# Side-chain swaps in a minibinder against a DUF3024 domain protein

The target, a DUF3024 domain-containing protein from Actinomycetes: MGGVLLPETDLRRIAAYCGEKWPVRFADEVRAEHHVRGRHVTICETRAPWDGEGDWTHQPLAQLRYVPEERRWTLHWPDRNSRWHEYREGTVFSGSAAELLAEIDEDPTSIFWG

The starting binder, 71 residues long: MTPEKREEDIKFLRKVVSERKKYKLSERDYERAKSILKGLEKGEGLNPEDVNFLIDLYGAVKRGRPVLRRQ

Predicted starting complex, target first:
């Protein structure tokens, strides 16, 4: 048993969501990635450099934060200054990873993918 | 641009343009989608701005809402 562990099934769901977000047609242009730091999982949109050289851009767009005591996740969005704010605008704003991923994907307020 | 990407983009754009009411496209998005489609059908490539529009359009069509964020 390691230290603070995120549920493996939740991490696999998040990884699968990111891997399936864009069709293969756009694989050289845009990707969704996830990054784990502590109890936070950040979803980023990345885009290829303009001329095919240089680094891909990385734009954080959603962050899931795990609350181990409740075995639930909360959802956060970044403002223009890269500061995170709790998402409360939609009908679903805390719960299982699957529920929050569905909310991110539907994006009813256009705050995540736009 | 590969022939496969061209074919997939043409297929997507034809569907979106023919079903504009289903996808609730704004007049601006509709006209831009038509313009890109015509260029692709003539054998033209996509500039990076057009690729970004296609990415945004794909997302908007999946959600059933107009392109709002990257205009």
């Amino acid at each position: 048993m390691g230290g603070v562990l995120l549920p493996e099934t939740d991490l696999r769901r998040i990884a699968a969501y990111c891997g399936e977000k864009w069709p293969v047609r756009f694989a050289d242009e845009v990707r969704a990635e996830h990054h784990v730091r502590g109890r936070h999982v950040t979803i980023c949109e990345t885009r290829a450099p303009w001329d095919g050289e240089g680094d891909w851009t990385h734009q954080p767009l959603a962050q899931l934060r795990y609350v181990p005591e409740e075995r639930r996740w909360t959802l956060h969005w970044p403002d223009r200054n890269s500061r995170w704010h709790e998402y409360r605008e939609g009908t679903v704003f805390s719960g299982s990873a699957a529920e929050l991923l569905a909310e991110i994907d539907e994006d009813p307020t256009s705050i995540f993918w736009g | 641009m590969t022939p496969e990407k061209r074919e997939e983009d043409i297929k997507f754009l034809r569907k979106v343009v023919s079903e504009r009411k289903k996808y609730k496209l704004s007049e601006r998005d509709y006209e831009r989608a038509k313009s890109i489609l015509k260029g692709l059908e003539k054998g033209e490539g996509l500039n990076p701005e057009d690729v970004n529009f296609l990415i945004d359009l794909y997302g908007a069509v999946k959600r059933g809402r107009p392109v709002l964020r990257r205009q």

The site centred on the target's stretch from Lys21 to Val30, which mixes exposed rings (Trp22, Pro23, Phe26) with charges (Arg25, Asp28, Glu29). The starting binder laid its third helix across this stretch and the target's Arg47 and Trp50. Its first helix met target Arg25 and Asp28, and its tail reached target Glu106 and Asp107.

Every structure here, and every gain, loss or tie, is a computational estimate rather than a measurement.

## Arginine 65 to tryptophan

In the binder's tail, Arg65 hydrogen-bonded to the backbone of target Glu106 and Asp107. Swapping it for tryptophan was predicted to be deleterious, so the starting design stayed the running best.

Trp65 found no lasting partner, the binder shifted, and several third-helix contacts went, including the salt bridge from Asp56 to target Arg47. A rigid ring probably could not replace a long, flexible hydrogen-bond donor.

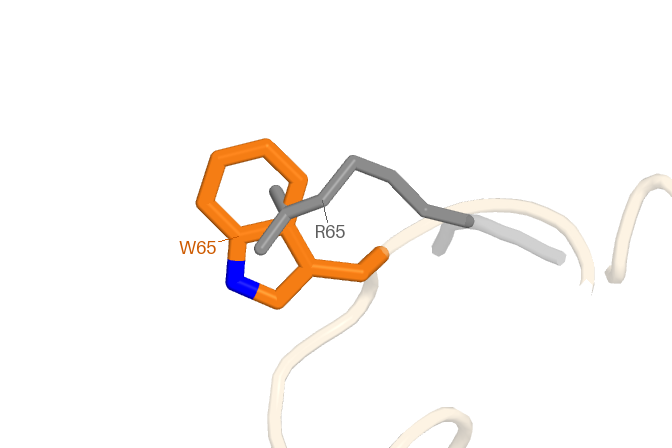
Arginine 65 to tryptophan, with the old binder laid onto the new pose and no target residue near enough to draw; close-ups show old side chains in gray, new ones in orange and target residues in blue. Throughout, dashed lines are the polar contacts of just the one model drawn; the text follows the consensus of the predictions, so the two can differ.

## Glutamate 8 to tyrosine

Glu8, in the binder's first helix, only grazed target Arg25. With tyrosine there, the mutant was predicted to bind more tightly and became the running best.

Tyr8 packed against target Pro23 and Arg25. A ring can lie along proline and arginine side chains, which likely turned a marginal contact into useful buried surface.

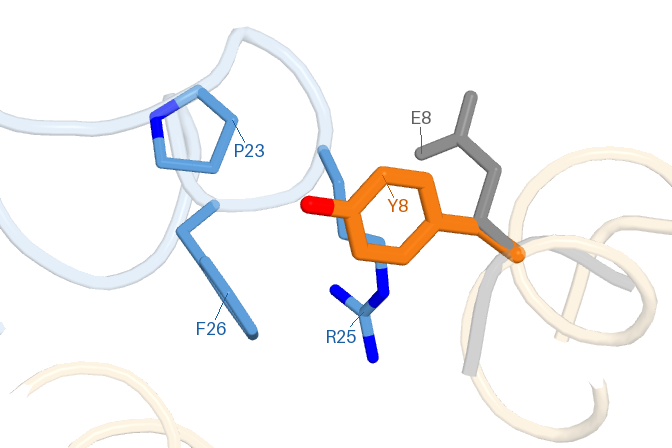
Glutamate 8 to tyrosine, beside target Pro23, Arg25 and Phe26.

## Tyrosine 58 to histidine

The binder's Tyr58, in the third helix, rested on target Trp22, Pro23 and Phe26. The modelled interface deteriorated with histidine, and the swap was dropped.

His58 kept only Phe26, and binder Ile55 lost its packing on target Arg47, although binder Lys62 gained a salt bridge to target Asp105. In this background, the smaller ring apparently covered too little of the patch.

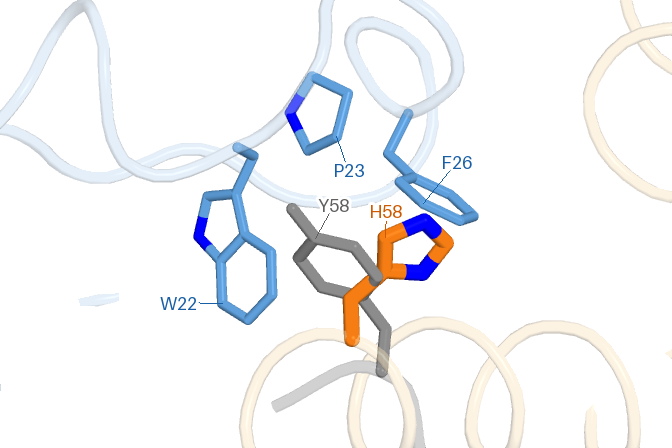
Tyrosine 58 to histidine, with target Trp22, Pro23 and Phe26.

## Leucine 68 to glutamate, glutamine 71 to asparagine

In the binder's tail, Leu68 lay against target Gly114, while Gln71 had no stable contact. This mutant was predicted to bind much more weakly and was discarded.

Neither new residue engaged the target, and the pose shifted. Putting a charge in place of a packed leucine seems the likelier cause, though the swaps were not separated.

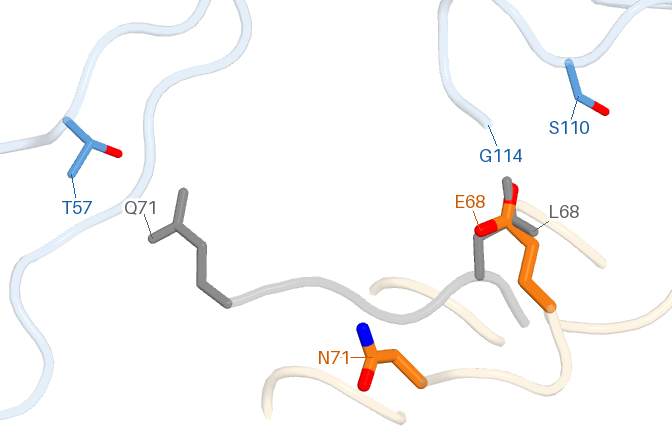
Leucine 68 to glutamate and glutamine 71 to asparagine, near target Thr57, Ser110 and Gly114.

## Tyrosine 8 to asparagine, isoleucine 55 to phenylalanine

Binder Tyr8 covered target Pro23 and Arg25, and Ile55, in the third helix, sat among target Trp22, Phe26, Glu29, Val30 and Arg47. The pair was predicted to be strongly deleterious and was not kept.

The binder adopted a different pose, with Asn8 merely brushing target Arg47 and Trp50. Phe55 retained most of isoleucine's neighbours. Losing the ring at 8, adding bulk at 55, or both could have displaced the binder.

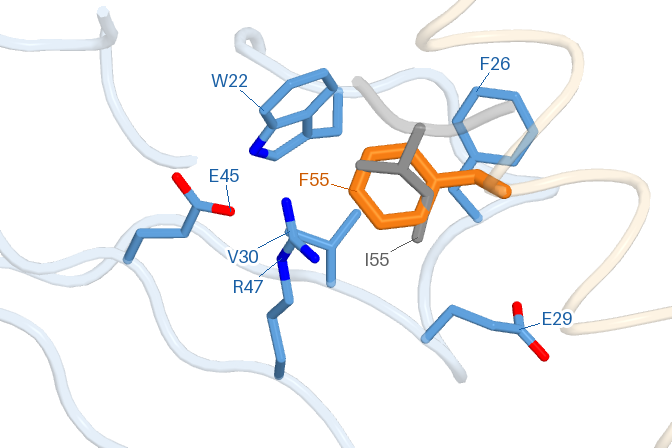
Isoleucine 55 to phenylalanine, among target Trp22, Phe26, Glu29, Val30, Glu45 and Arg47.

## Lysine 5 to glutamine, aspartate 9 to tryptophan

In the binder's first helix, Lys5 formed a salt bridge with target Asp28 and Asp9 with target Arg25, and both packed against that arginine. Predicted binding was far weaker after these swaps, leaving the running best unchanged.

No reliable pose emerged, so the new contacts are unknown. Removing both charges may have left the helix poorly anchored.

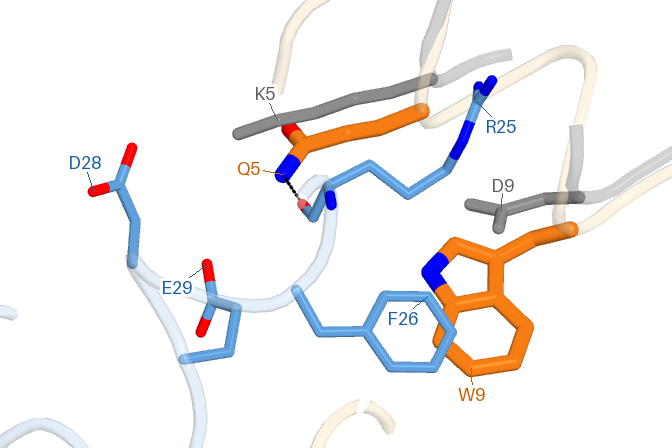
Lysine 5 to glutamine and aspartate 9 to tryptophan, with target Arg25, Phe26, Asp28 and Glu29.

## Methionine 1 to glutamine, glutamate 49 to tryptophan, arginine 65 to leucine

The binder's Met1 skimmed target Arg25, Glu49 in the third helix leaned on target Trp50, and Arg65 hydrogen-bonded to target Glu106, Asp107 and Ser110. The mutant was predicted to bind more weakly and was set aside.

Gln1 behaved like methionine, Trp49 made no lasting contact, and Leu65 hardly reached Glu106. Leucine's side chain cannot donate hydrogen bonds, which fits the earlier tryptophan result at 65, but the swap at 49 may share the blame.

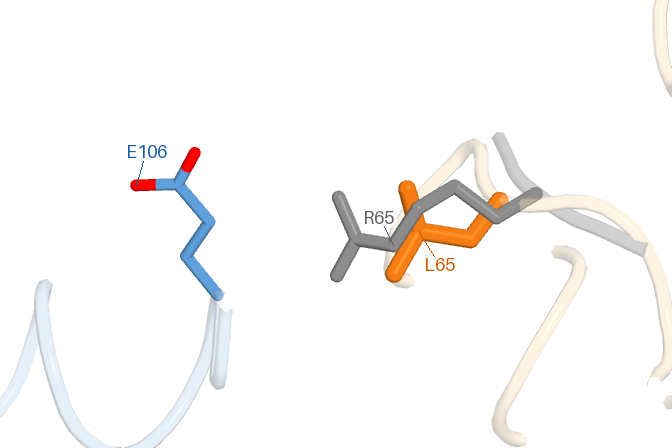
Arginine 65 to leucine near target Glu106, with the old binder laid onto the new pose.

## Proline 48 to glutamate

Pro48, early in the binder's third helix, packed against target Trp50. Glutamate was predicted to be neutral and was not carried forward here.

Glu48 packed on the same ring, suggesting that this contact did not require proline. Nearby, binder Val51 gained contact with Trp50 as Glu49 lost it.

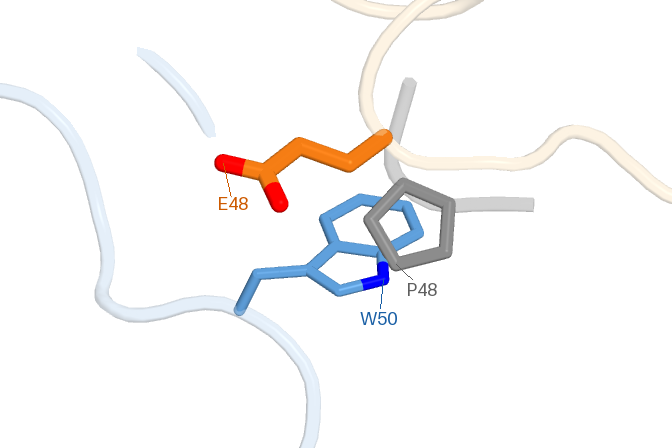
Proline 48 to glutamate, against target Trp50.

## Aspartate 9 to lysine, valine 51 to tyrosine, arginine 65 to lysine

Binder Asp9 paired with target Arg25, Val51 in the third helix touched target Glu29, and Arg65 bonded to target Glu106, Asp107 and Ser110. The modelled interface improved, and all three swaps entered the running best.

In a shifted pose, Lys9 formed a salt bridge with target Glu29. Tyr51 packed on target Ala48, Pro49 and Trp50 and hydrogen-bonded to the Ala48 backbone. Lys65 preserved the backbone bonds to Glu106 and Asp107, while binder Tyr8 traded target Pro23 for Phe26. The new charge pair and broader packing are both plausible contributors, but no swap was tested alone.

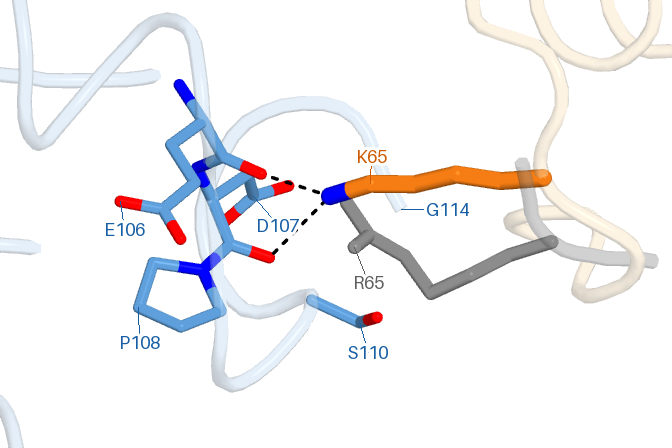
Arginine 65 to lysine, with target Glu106, Asp107, Pro108, Ser110 and Gly114.

## Tyrosine 8 to leucine, leucine 46 to isoleucine, arginine 69 to tyrosine

Binder Tyr8 now spanned target Arg25 and Phe26. In the binder's loops, Leu46 grazed target Trp50 and Arg69 had no regular partner. The modelled interface deteriorated sharply, and none of the swaps was kept.

Leu8 held Phe26 but not Arg25, and binder Lys5 lost its salt bridge to target Asp28. The loop positions' contacts were unchanged, hinting that a hydrophobic side chain at 8 was not enough.

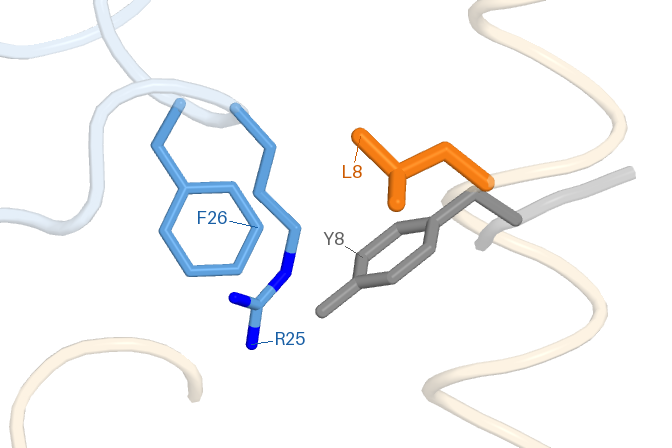
Tyrosine 8 to leucine, beside target Arg25 and Phe26.

## Tyrosine 8 to glutamate, lysine 9 to aspartate, valine 67 to asparagine

This mutant restored the binder's original acids, replacing Tyr8 on target Arg25 and Phe26 and Lys9 on target Glu29. It also changed Val67, a tail residue with no stable contact. It was predicted to bind more weakly, so the running best stood.

Glu8 made a salt bridge with Arg25, while Asp9 and Asn67 found no partner. Binder Lys5 moved from target Asp28 to Glu29. The new charge pairs apparently did not repay the lost ring packing and salt bridges.

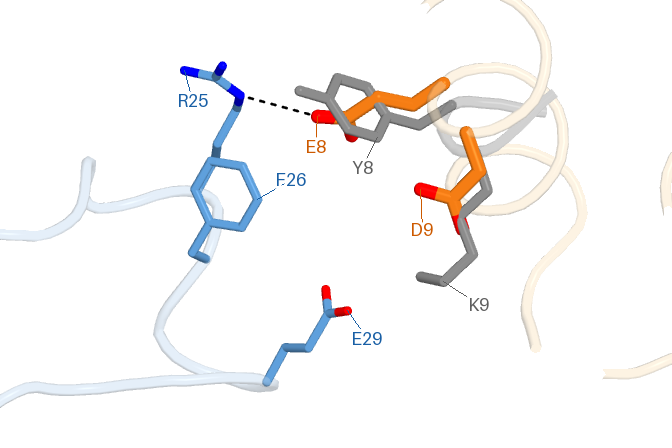
Tyrosine 8 to glutamate and lysine 9 to aspartate, with target Arg25, Phe26 and Glu29.

## Isoleucine 55 to methionine, arginine 69 to threonine

Binder Ile55 packed against target Val30 and Arg47, whereas Arg69 made no consistent contact. Together the swaps were predicted to be severely deleterious, and both were dropped.

The binder could not be placed with confidence. Position 55 may need a compact, branched shape that neither methionine nor phenylalanine supplies, although neither was tried alone.

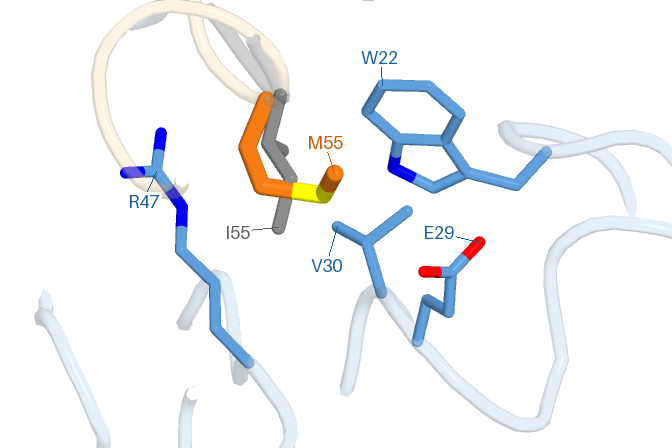
Isoleucine 55 to methionine, with target Trp22, Glu29, Val30 and Arg47.

## Tyrosine 8 to histidine, proline 48 to tyrosine, arginine 69 to tyrosine

Binder Tyr8 lay on target Arg25 and Phe26, Pro48 touched target Trp50, and Arg69 remained unpaired. This combination was predicted to bind far more weakly and was rejected.

His8 only brushed tyrosine's partners, Tyr48 still packed on Trp50, and Tyr69 made no stable contact. The smaller ring at 8 is the visible suspect. Still, every mutant that replaced Arg69 fared badly in the predictions, so a role for it cannot be excluded.

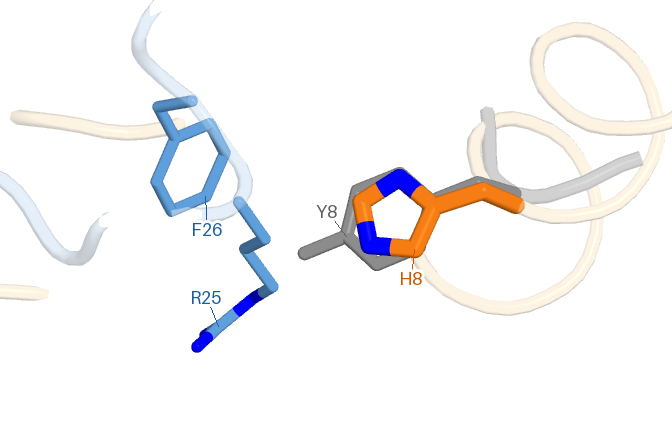
Tyrosine 8 to histidine, next to target Arg25 and Phe26.

## Proline 48 to glutamate, lysine 62 to leucine

Binder Pro48 rested on target Trp50. Lys62, in the third helix, packed on target Trp22 and Pro23 and hydrogen-bonded to the backbone of target Lys21, close to that residue's positive charge. The pair was predicted to be beneficial and became the running best.

Glu48 stayed on Trp50. Leu62 kept the packing, shedding both the hydrogen bond and the like-charge encounter. Since Glu48 had been neutral in an earlier background, relief of repulsion at 62 is the likelier explanation.

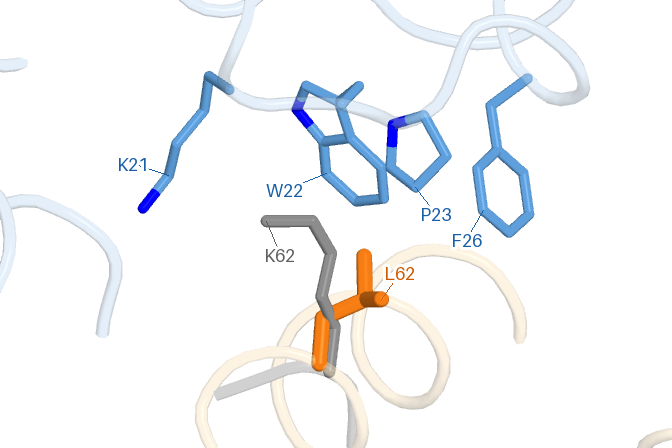
Lysine 62 to leucine, with target Lys21, Trp22, Pro23 and Phe26.

## Lysine 9 to tyrosine

The binder's Lys9 held a salt bridge to target Glu29. With tyrosine, the modelled interface deteriorated, so lysine stayed.

Tyr9 hydrogen-bonded to Glu29, and binder Lys5, Tyr51 and Ile55 also gained contact with it. However, binder Tyr8 came off target Arg25 and Phe26, and Tyr58 came off target Trp22. The lost aromatic packing probably outweighed those gains.

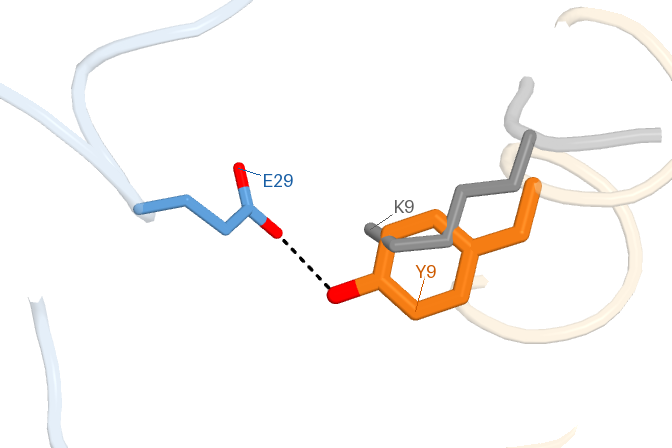
Lysine 9 to tyrosine, facing target Glu29.

## Glutamate 19 to lysine, tyrosine 58 to histidine

Glu19 sat in a binder loop without a target partner, and Tyr58 now packed on target Trp22 and Phe26. Predicted binding was about unchanged, and the running best was retained.

Lys19 also went unpaired, while His58 kept both aromatic neighbours, which may explain the tie.

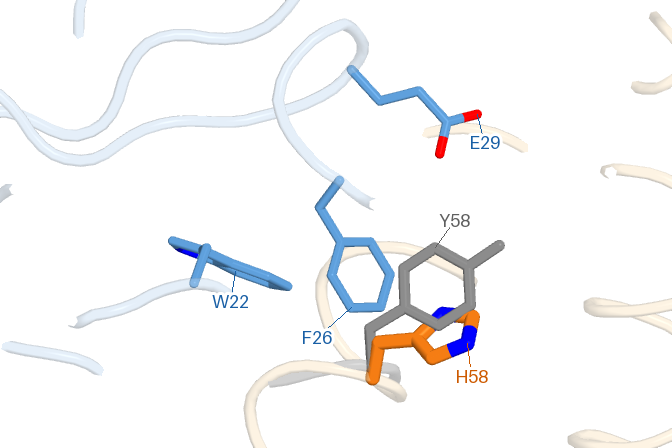
Tyrosine 58 to histidine, shown with target Trp22, Phe26 and Glu29.

## Tyrosine 58 to histidine, with leucine at 62

Here only binder Tyr58, on target Trp22 and Phe26, was replaced. The swap was predicted to be neutral and was not adopted.

His58 again held both contacts, unlike in its first test. By now binder Leu62 covered target Trp22 and Pro23, and Tyr58 no longer packed on Pro23, so the smaller ring probably had less to lose.

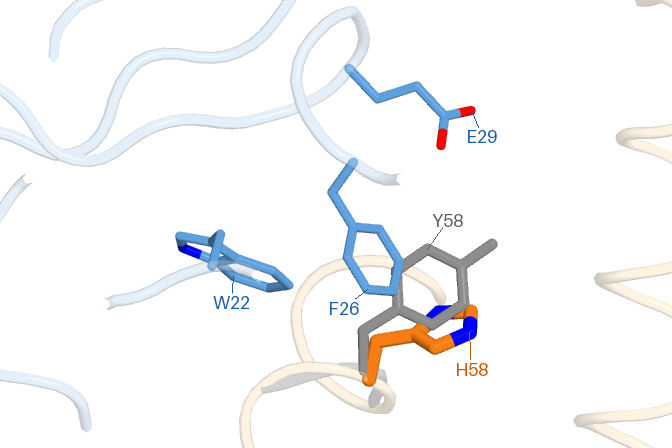
Tyrosine 58 to histidine as a single swap, by target Trp22, Phe26 and Glu29.

## Aspartate 29 to asparagine, tyrosine 58 to histidine, valine 67 to histidine

Neither Asp29, in the binder's second helix, nor its Val67 engaged the target steadily, while Tyr58 lay on target Trp22 and Phe26. The modelled interface held level, and the running best remained.

His58 kept the packing, and Asn29 and His67 stayed unpaired. Binder Arg69 took over from Leu68 on target Gly114, seemingly an even trade.

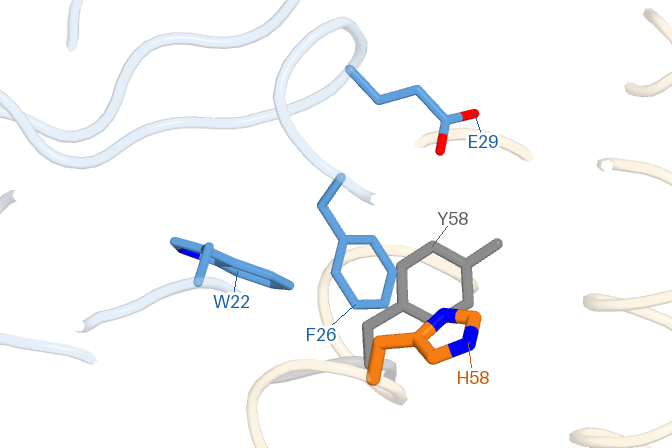
Tyrosine 58 to histidine, near target Trp22, Phe26 and Glu29.

## Valine 67 to histidine

Binder Val67, which had no lasting target contact, was swapped alone. The mutant was predicted to bind about as tightly and was not kept.

His67 found no partner either. Binder Leu68 lost its contact with target Gly114 at no evident cost, so the earlier drop with Glu68 probably involved more than lost packing.

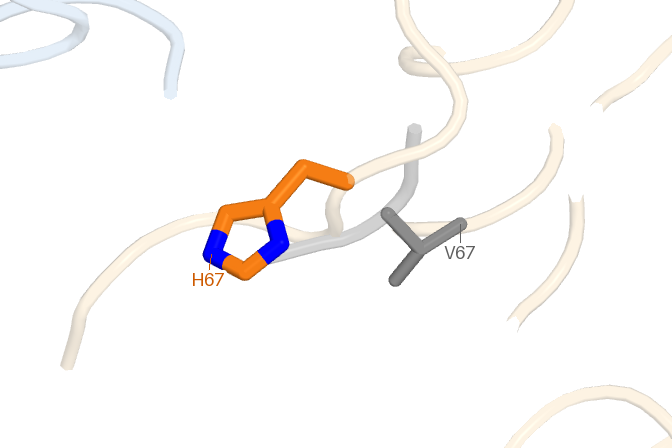
Valine 67 to histidine, with no target residue close enough to draw.

## The resulting design

The best design overall: MTPEKREYKIKFLRKVVSERKKYKLSERDYERAKSILKGLEKGEGLNEEDYNFLIDLYGAVLRGKPVLRRQ

It carried Tyr8, Lys9, Glu48, Tyr51, Leu62 and Lys65. It was predicted to bind far more tightly than the starting design, with a confidently modelled interface.

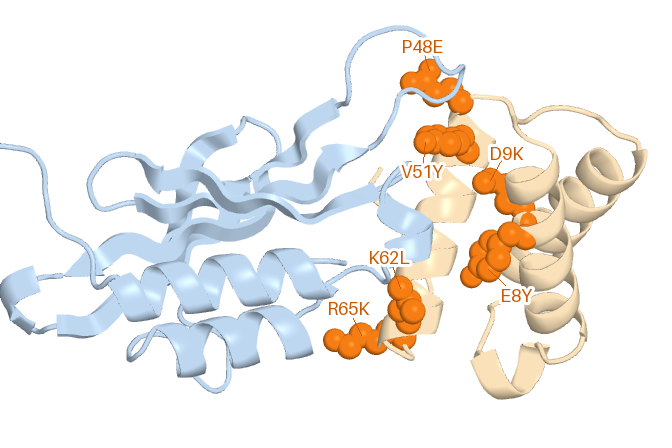
The final complex, with the target in pale blue, the binder in pale orange and side chains that differ from the start as orange spheres.

## What the target wants

On the binder's first helix, the predictions favored tyrosine at 8 over target Arg25 and Phe26, with lysines at 5 and 9 facing target Asp28 and Glu29.

On the third helix, they favored Ile55 against target Val30 and Arg47, with Asn52 and Asp56 bonding to that arginine. Tyr51 reached target Ala48 and Trp50, and Leu62 covered target Trp22 and Pro23. Position 58 accepted tyrosine or, in the later background, histidine, and 48 accepted proline or glutamate. In the tail, a long hydrogen-bond donor at 65, lysine or arginine, suited the target backbone at Glu106 and Asp107.

The predictions argued against smaller side chains at 8, aromatics at 9, hydrophobic residues at 65, glutamate at 68, replacing Ile55, and probably a positive charge at 62 beside target Lys21. Much of that evidence came from combined swaps, so it is firmest for tyrosine at 8 and for lysine over tyrosine at 9.